# Tuning a nanobody against a putative Se/S carrier protein-like domain

The surface covered by this nanobody has two parts. One is helical, with charged side chains arranged around a leucine. The other is a loop running into a β-strand, where backbone groups are available for hydrogen bonding. Both belong to the target, a putative Se/S carrier protein-like domain-containing protein from the Terrabacteria group.

Target sequence: MRKKREQLIITFSTTTEAMRMEKFCQGQDLPGRIIPLPSEISAGCGLAWKTDPDQKPVFLEKLRQAGIEWDSMIVLKI

Starting nanobody: QVQLQESGGGLVQAGGSLRLSCTTSGFTVSTHTLSWFRQAPGEEREFVGAIIGGDGSTDYADSVKGRFTISRDNAKNTFYLQMNSLKTEDTAVYYCAKPKRPFGNPTGPDIKYWGQGTQVTVSS

This is the structural model for those sequences.
């Protein structure tokens, strides 16, 4: 059984946005992975990107510079 | 009924400083993302910077990084753009804007609310 800890959850409006995020992050060696959208979040598509909360400033800058769309960034304990 | 109102624009000499305010109503400033954009005559509106809801993380366009600082004051329902070391290239109408959702993307198509704008003119 895994211990829950704070995670940065990036949500998307569409599955296409989620797949573009995954492809971009893999190409840039950005940490994290696609997960099913946590039940605590009721909006967006059914996929999210999970990474460490300390990555938030890096993701904000890099996603903006690359034109990668996302919906919201939320810290959850999961 | 979200409302945003910019103030604090004006004429300033290059190298000077100016602080813009975005007075808000209809939402909680600590949990909502707010962005600053600017538009020079004949140009497209461009991203200046943003403060993200929650922890207050900030992001700035490369052209203003190190010179501009975004902050917020929850008690006054106000966001600020502190502009230092101003250049003539900073001349523009400045807008505050916010996405529809809390914690939302500061630059995405979800930006739905815009202020009226305030003119900043930097003279040499």
């Amino acid at each position: 059984m895994r211990k829950k800890r704070e995670q940065l959850i990036i949500t998307f409006s569409t599955t296409t946005e989620a797949m573009r995020m995954e492809k971009f992050c893999q190409g840039q060696d950005l940490p994290g992975r696609i997960i099913p959208l946590p039940s605590e979040i009721s909006a967006g598509c059914g996929l999210a990107w999970k990474t460490d909360p300390d990555q938030k400033p890096v993701f904000l800058e890099k996603l903006r510079q690359a034109g990668i769309e996302w919906d919201s960034m939320i810290v959850l304990k999961i | 009924q979200v409302q945003l109102q910019e103030s604090g624009g004006g004429l300033v000499q290059a190298g000077g400083s100016l602080r813009l305010s975005c007075t808000t109503s209809g939402f909680t400033v600590s949990t909502h993302t707010l962005s600053w954009f600017r538009q020079a005559p004949g140009e497209e509106r461009e991203f200046v910077g943003a403060i993200i809801g929650g922890d207050g993380s900030t992001d700035y366009a490369d052209s203003v990084k190190g010179r501009f600082t975004i902050s917020r004051d929850n008690a006054k329902n106000t966001f600020y753009l502190q502009m230092n070391s101003l250049k003539t290239e900073d001349t523009a109408v400045y807008y505050c804007a916010k996405p529809k959702r809390p914690f939302g993307n500061p630059t995405g198509p979800d930006i739905k609310y815009w202020g009226q704008g305030t003119q900043v003119t930097v003279s040499s």

Residues are numbered sequentially along each chain, not by an antibody scheme. The binder's CDR2 loop and nearby framework face the target's helical residues K56, L60, E61 and R64, while its CDR3 loop lies mainly along the target's E69 to I74.

Every structure and binding change described here is a model's prediction, not a measurement. Each round mutates the current lead, the best design so far, and compares the variant with it.

## Round 1: D55S and G104L

Combining D55S in CDR2 with G104L in CDR3 gives a predicted loss. In the starting design, the binder's D55 forms a salt bridge with the target's K56, and its G104 only grazes target residues W70, D71 and S72. The variant cannot be placed reliably on the target. Either the missing charge or the added bulk could be responsible, and the starting design remains the current lead.

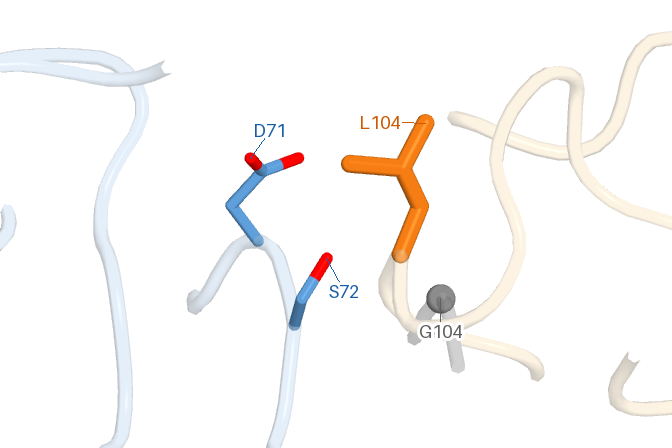
G104L is laid onto the earlier design's pose, with the old residue in gray, the new side chain in orange and the target's D71 and S72 in blue. The close-ups each come from a single predicted structure, whose polar contacts are dashed; the discussion ignores those that don't recur across predictions.

## Round 2: S57I

The CDR2 mutation S57I brings a predicted gain. Serine rests against the target's K56, and isoleucine keeps that contact while also reaching the target's P57. A larger hydrophobic side chain probably makes better use of the nonpolar surface offered by the lysine's methylene groups and the proline ring. This variant becomes the current lead.

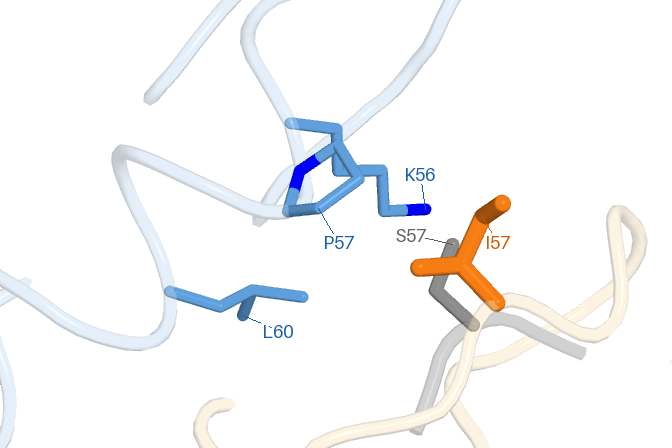
S57I is shown with the target's K56, P57 and L60.

## Round 3: I52V and R101N

A large predicted gain follows from I52V in CDR2 together with R101N in CDR3. Valine, one carbon smaller than isoleucine, still packs against the target's K56 and L60, and a backbone hydrogen bond now links it to K56. At binder position 101, arginine's salt bridge to the target's D71 disappears, leaving asparagine in faint contact with D71 and S72.

That salt bridge is evidently dispensable here. Valine may let CDR2 settle closer, or asparagine may be easier to accommodate than the long arginine, but their effects cannot be separated. Both mutations are carried forward.

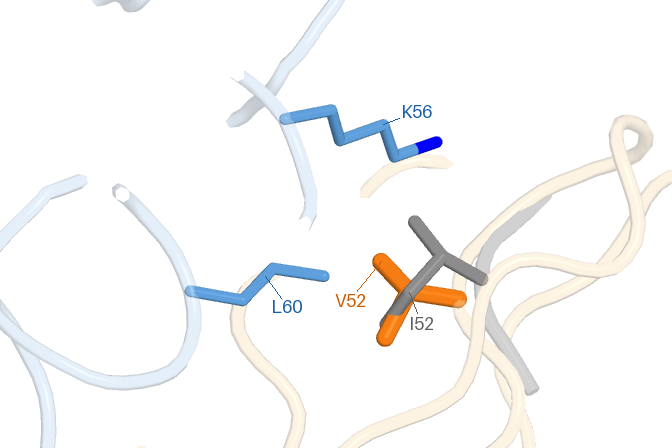
I52V appears beside the target's K56 and L60.

## Round 4: G104F

On its own, G104F in CDR3 causes a large predicted loss and is discarded. The glycine makes only light contact with the target's W70, D71 and S72, yet with phenylalanine there is no dependable model of the complex. A likely explanation is that the loop needs glycine's small size or backbone freedom to lie along the target strand.

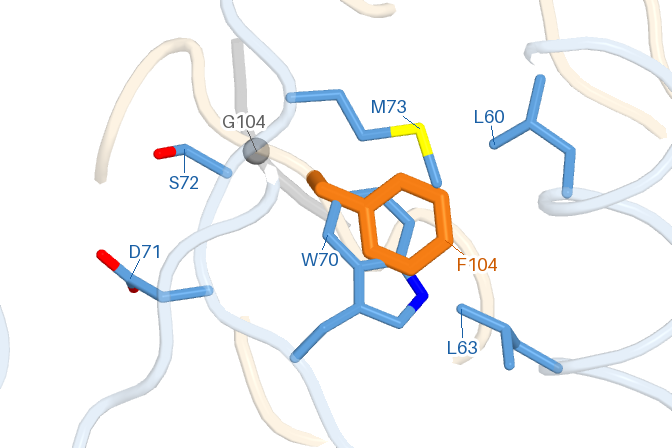
G104F is overlaid on the earlier pose among target residues L60, L63, W70, D71, S72 and M73.

## Round 5: D55Q and F103T

Pairing D55Q in CDR2 with F103T in CDR3 produces a large predicted loss. In the current lead, D55 both packs against and forms a salt bridge with the target's K56. The binder's F103 shares a main-chain hydrogen bond with the target's M73 and leans on the adjacent I74.

The variant's binding mode is uncertain. Neutral glutamine cannot preserve the salt bridge, which may account for the result, although threonine could also contribute. Neither mutation is kept.

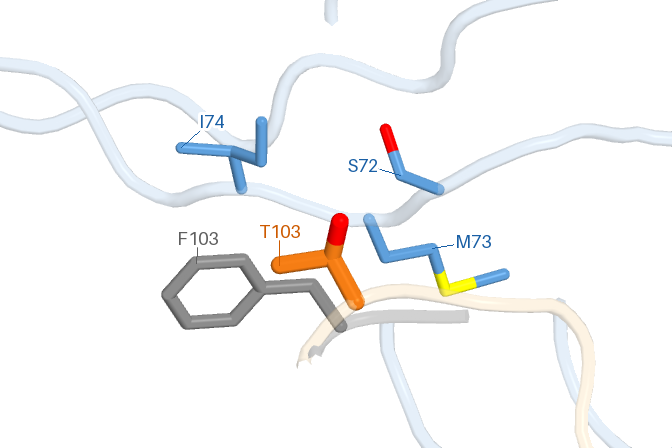
F103T is superimposed on the earlier pose near the target's S72, M73 and I74.

## Round 6: D59W

With D59W in CDR2, the predicted loss is large, and the current lead stands. The aspartate sits against the target's L60 and forms a salt bridge with its R64, an arginine also contacted by the binder's F47, Y60 and T107. Tryptophan yields no trustworthy pose, plausibly because it removes the arginine's charge partner and adds a bulky ring to a well-occupied site.

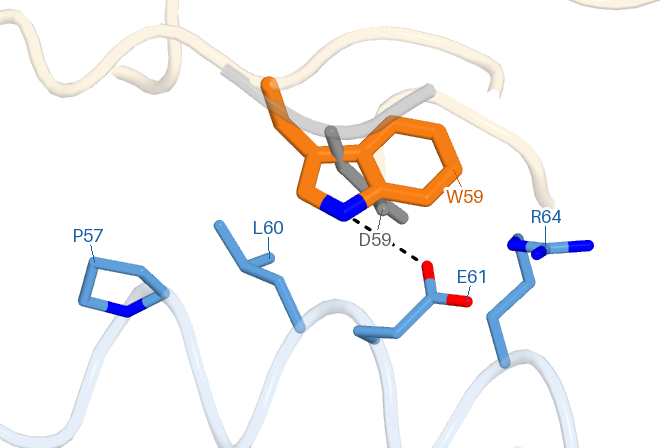
D59W is shown with target residues P57, L60, E61 and R64.

## Round 7: D59G

D59G also leads to a large predicted loss and is dropped. Glycine has no side chain to meet the target's L60 or R64, and the binder's placement becomes unreliable. Since both the smallest and the largest residue fare badly, crowding alone is an unlikely explanation. What the two share is the missing carboxylate.

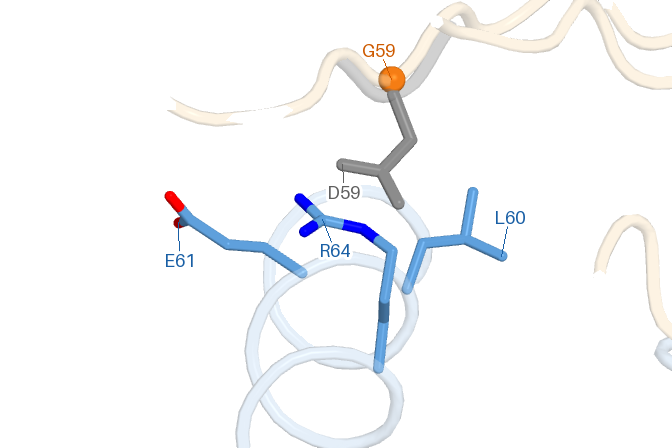
D59G is laid onto the earlier pose beside the target's L60, E61 and R64.

## Round 8: D59Y

The result for D59Y is another large predicted loss, leaving the current lead unchanged. No convincing complex emerges. Tyrosine could in principle cover the target's L60 or stack against its R64, but a neutral aromatic ring appears to be a poor substitute for the aspartate's charge.

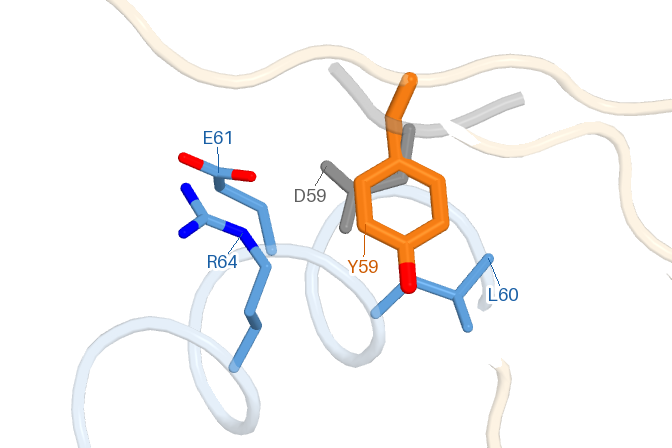
D59Y appears with the target's L60, E61 and R64.

## Round 9: F103R and G104L

The adjacent CDR3 mutations F103R and G104L give a large predicted loss, and neither is retained. They alter the segment that hydrogen-bonds to the target's M73 and contacts its I74, and the new contacts cannot be assigned with confidence. Replacing the binder's G104 is a reasonable suspect, given round 4, but the effect of arginine is not isolated.

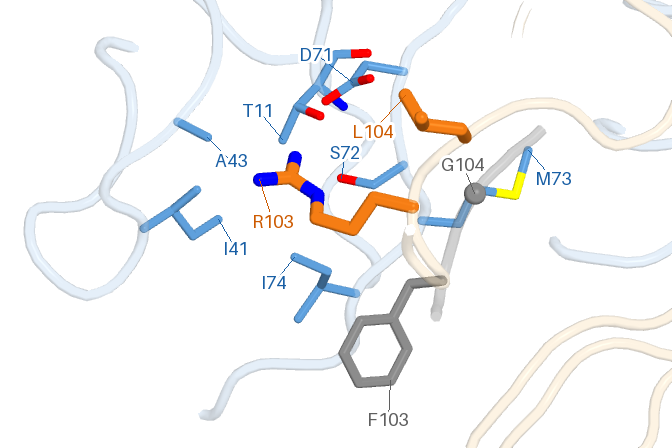
F103R and G104L are overlaid on the earlier pose with target residues T11, I41, A43 and D71 to I74.

## Round 10: G54S and K100R

Together, G54S in CDR2 and K100R in CDR3 incur a large predicted loss, so both are set aside. Neither original residue touches the target consistently, and the variant has no well-defined docking position. The contacts do not explain this result, though an indirect effect on loop shape is possible.

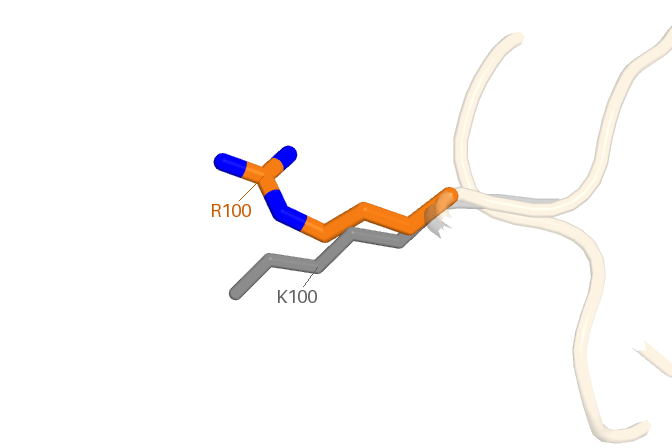
K100R is placed on the earlier pose, with no target residue near enough to be drawn.

## Round 11: D59S

D59S registers a predicted loss, milder than those of the earlier mutations at this CDR2 position. The complex can still be modelled, but serine only brushes the target's R64, and the salt bridge and the packing against the target's L60 are gone. The binder's T107 also loses its contact with R64, suggesting that aspartate helps hold the arginine where CDR3 can reach it. The current lead keeps D59.

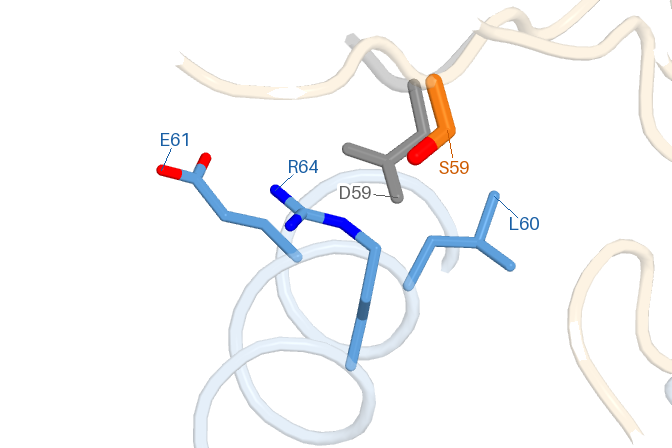
D59S is shown beside target residues L60, E61 and R64.

## Round 12: N105H

In CDR3, N105H results in a large predicted loss and is not adopted. The asparagine packs against the target's W70, hydrogen-bonds to that residue's backbone, and pairs its own main chain with that of the target's D71. The histidine variant lacks a reliable pose. Histidine can form hydrogen bonds, but its ring probably cannot reproduce the geometry of the compact amide.

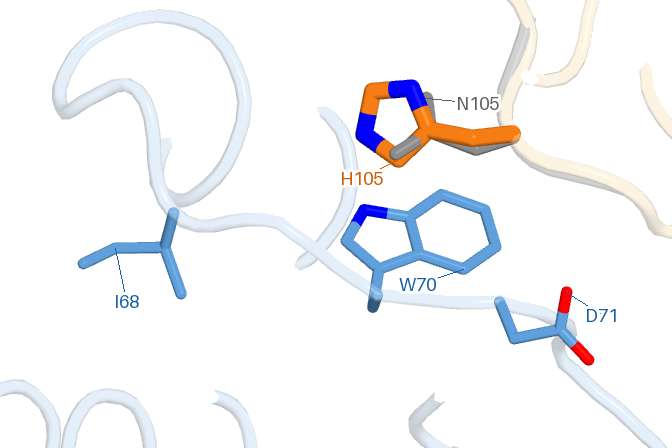
N105H is superimposed on the earlier pose with the target's I68, W70 and D71.

## Round 13: N105G

A large predicted loss also accompanies N105G, so asparagine stays. Glycine could in principle keep the main-chain bond to the target's D71, but it offers no side chain to the neighbouring W70, and its bound arrangement is unresolved. The backbone alone seems insufficient here, and extra flexibility may add to the cost.

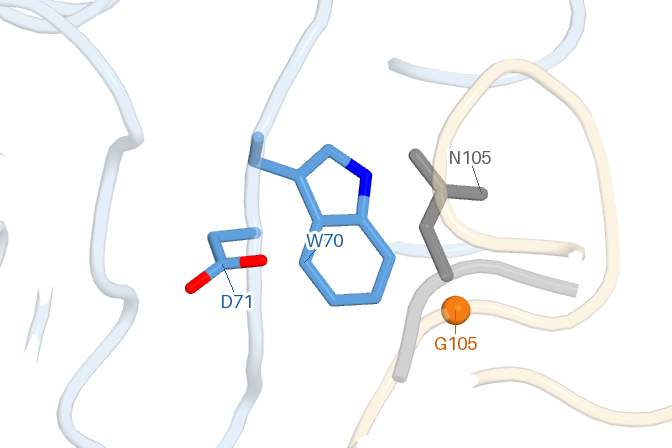
N105G appears next to the target's W70 and D71.

## Round 14: D55Y

The single CDR2 mutation D55Y shows a large predicted loss and is rejected. Tyrosine cannot replace the aspartate's salt bridge to the target's K56, and the binder finds no clear position. All three variants that neutralize binder position 55 have now ranked lower, consistent with a need for negative charge. Only this one isolates the position, however, and it changes size as well.

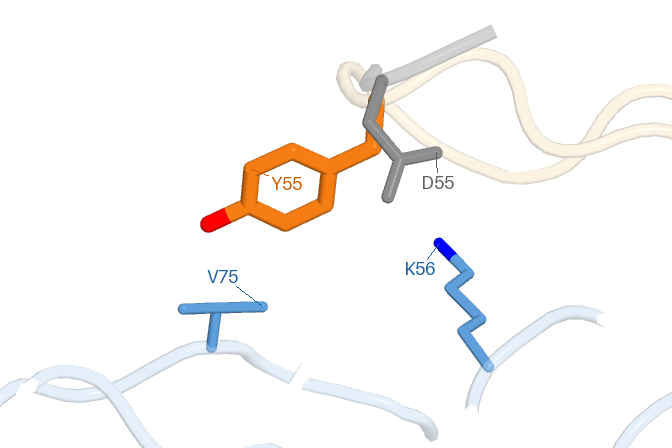
D55Y is laid onto the earlier pose with the target's K56 and V75.

## Round 15: D59P

For D59P in CDR2, the outcome is a large predicted loss, and the current lead is retained. The variant cannot be positioned with confidence. Like every other replacement here, proline removes the charge that pairs with the target's R64. Its constrained ring and lack of a backbone NH may also disturb the local fold.

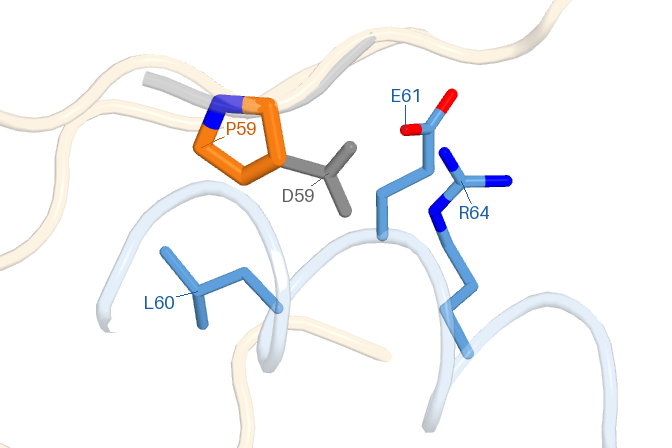
D59P is overlaid on the earlier pose near the target's L60, E61 and R64.

## Round 16: N105T

N105T in CDR3 ends in a large predicted loss and is not carried forward. No reliable model shows what becomes of the contacts with the target's W70 and D71. Threonine is polar and similar in size to asparagine, but it branches at the β-carbon and has a shorter reach. Alongside histidine and glycine, it suggests that this site depends on the particular shape of asparagine's amide.

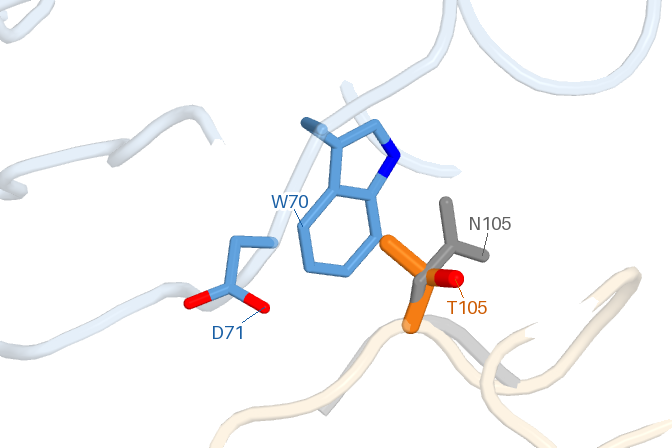
N105T is placed on the earlier pose beside the target's W70 and D71.

## Round 17: F103N

F103N in CDR3 delivers a predicted gain and joins the current lead. Asparagine preserves both the main-chain hydrogen bond with the target's M73 and the packing against its I74, so neither requires an aromatic ring. Nearby, the binder's N101 acquires a hydrogen bond to the target's D71. The smaller, polar residue may allow a loop adjustment that brings this pair together.

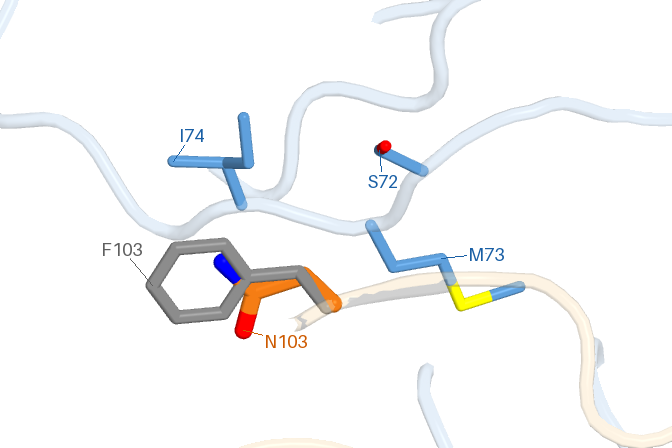
F103N is shown with the target's S72, M73 and I74.

## The final design

The best design overall carries I52V, S57I, R101N and F103N. It shows a large predicted gain over the start, and its interface is modelled with confidence.

Final sequence: QVQLQESGGGLVQAGGSLRLSCTTSGFTVSTHTLSWFRQAPGEEREFVGAIVGGDGITDYADSVKGRFTISRDNAKNTFYLQMNSLKTEDTAVYYCAKPKNPNGNPTGPDIKYWGQGTQVTVSS

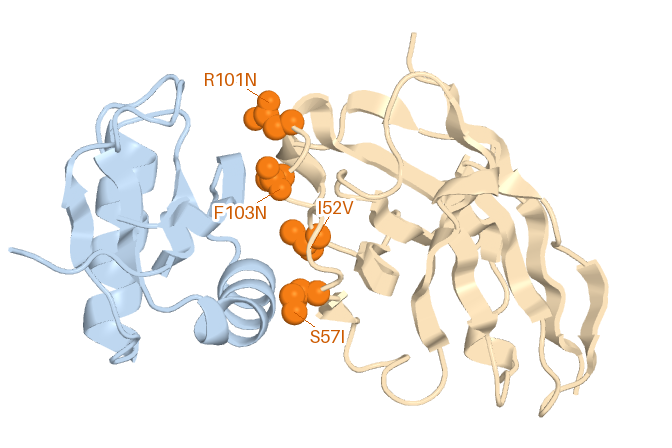
The whole final complex is shown with the target in pale blue, the binder in pale orange and the side chains that differ from the start as orange spheres.

## What this target wants from a binder

On the helical surface, the predictions favor aspartates at binder positions 55 and 59, opposite the target's K56 and R64. The evidence is strongest for D59, where five different replacements each give a predicted loss. Hydrophobic packing complements these charges, with the binder's I57 against the target's K56 and P57, and its V52 against K56 and L60.

Along the loop and strand, the predictions favor a CDR3 that pairs with the target's backbone and carries compact residues: asparagine at 103, glycine at 104 and asparagine at 105. The binder's N101 adds a hydrogen bond to the target's D71, although it is tested only together with V52.

The changes to avoid in the binder are neutralizing either aspartate, adding bulk at 104 and replacing N105. The G54S and K100R pair is also disfavored, so loop positions without steady target contacts should not be assumed free to change.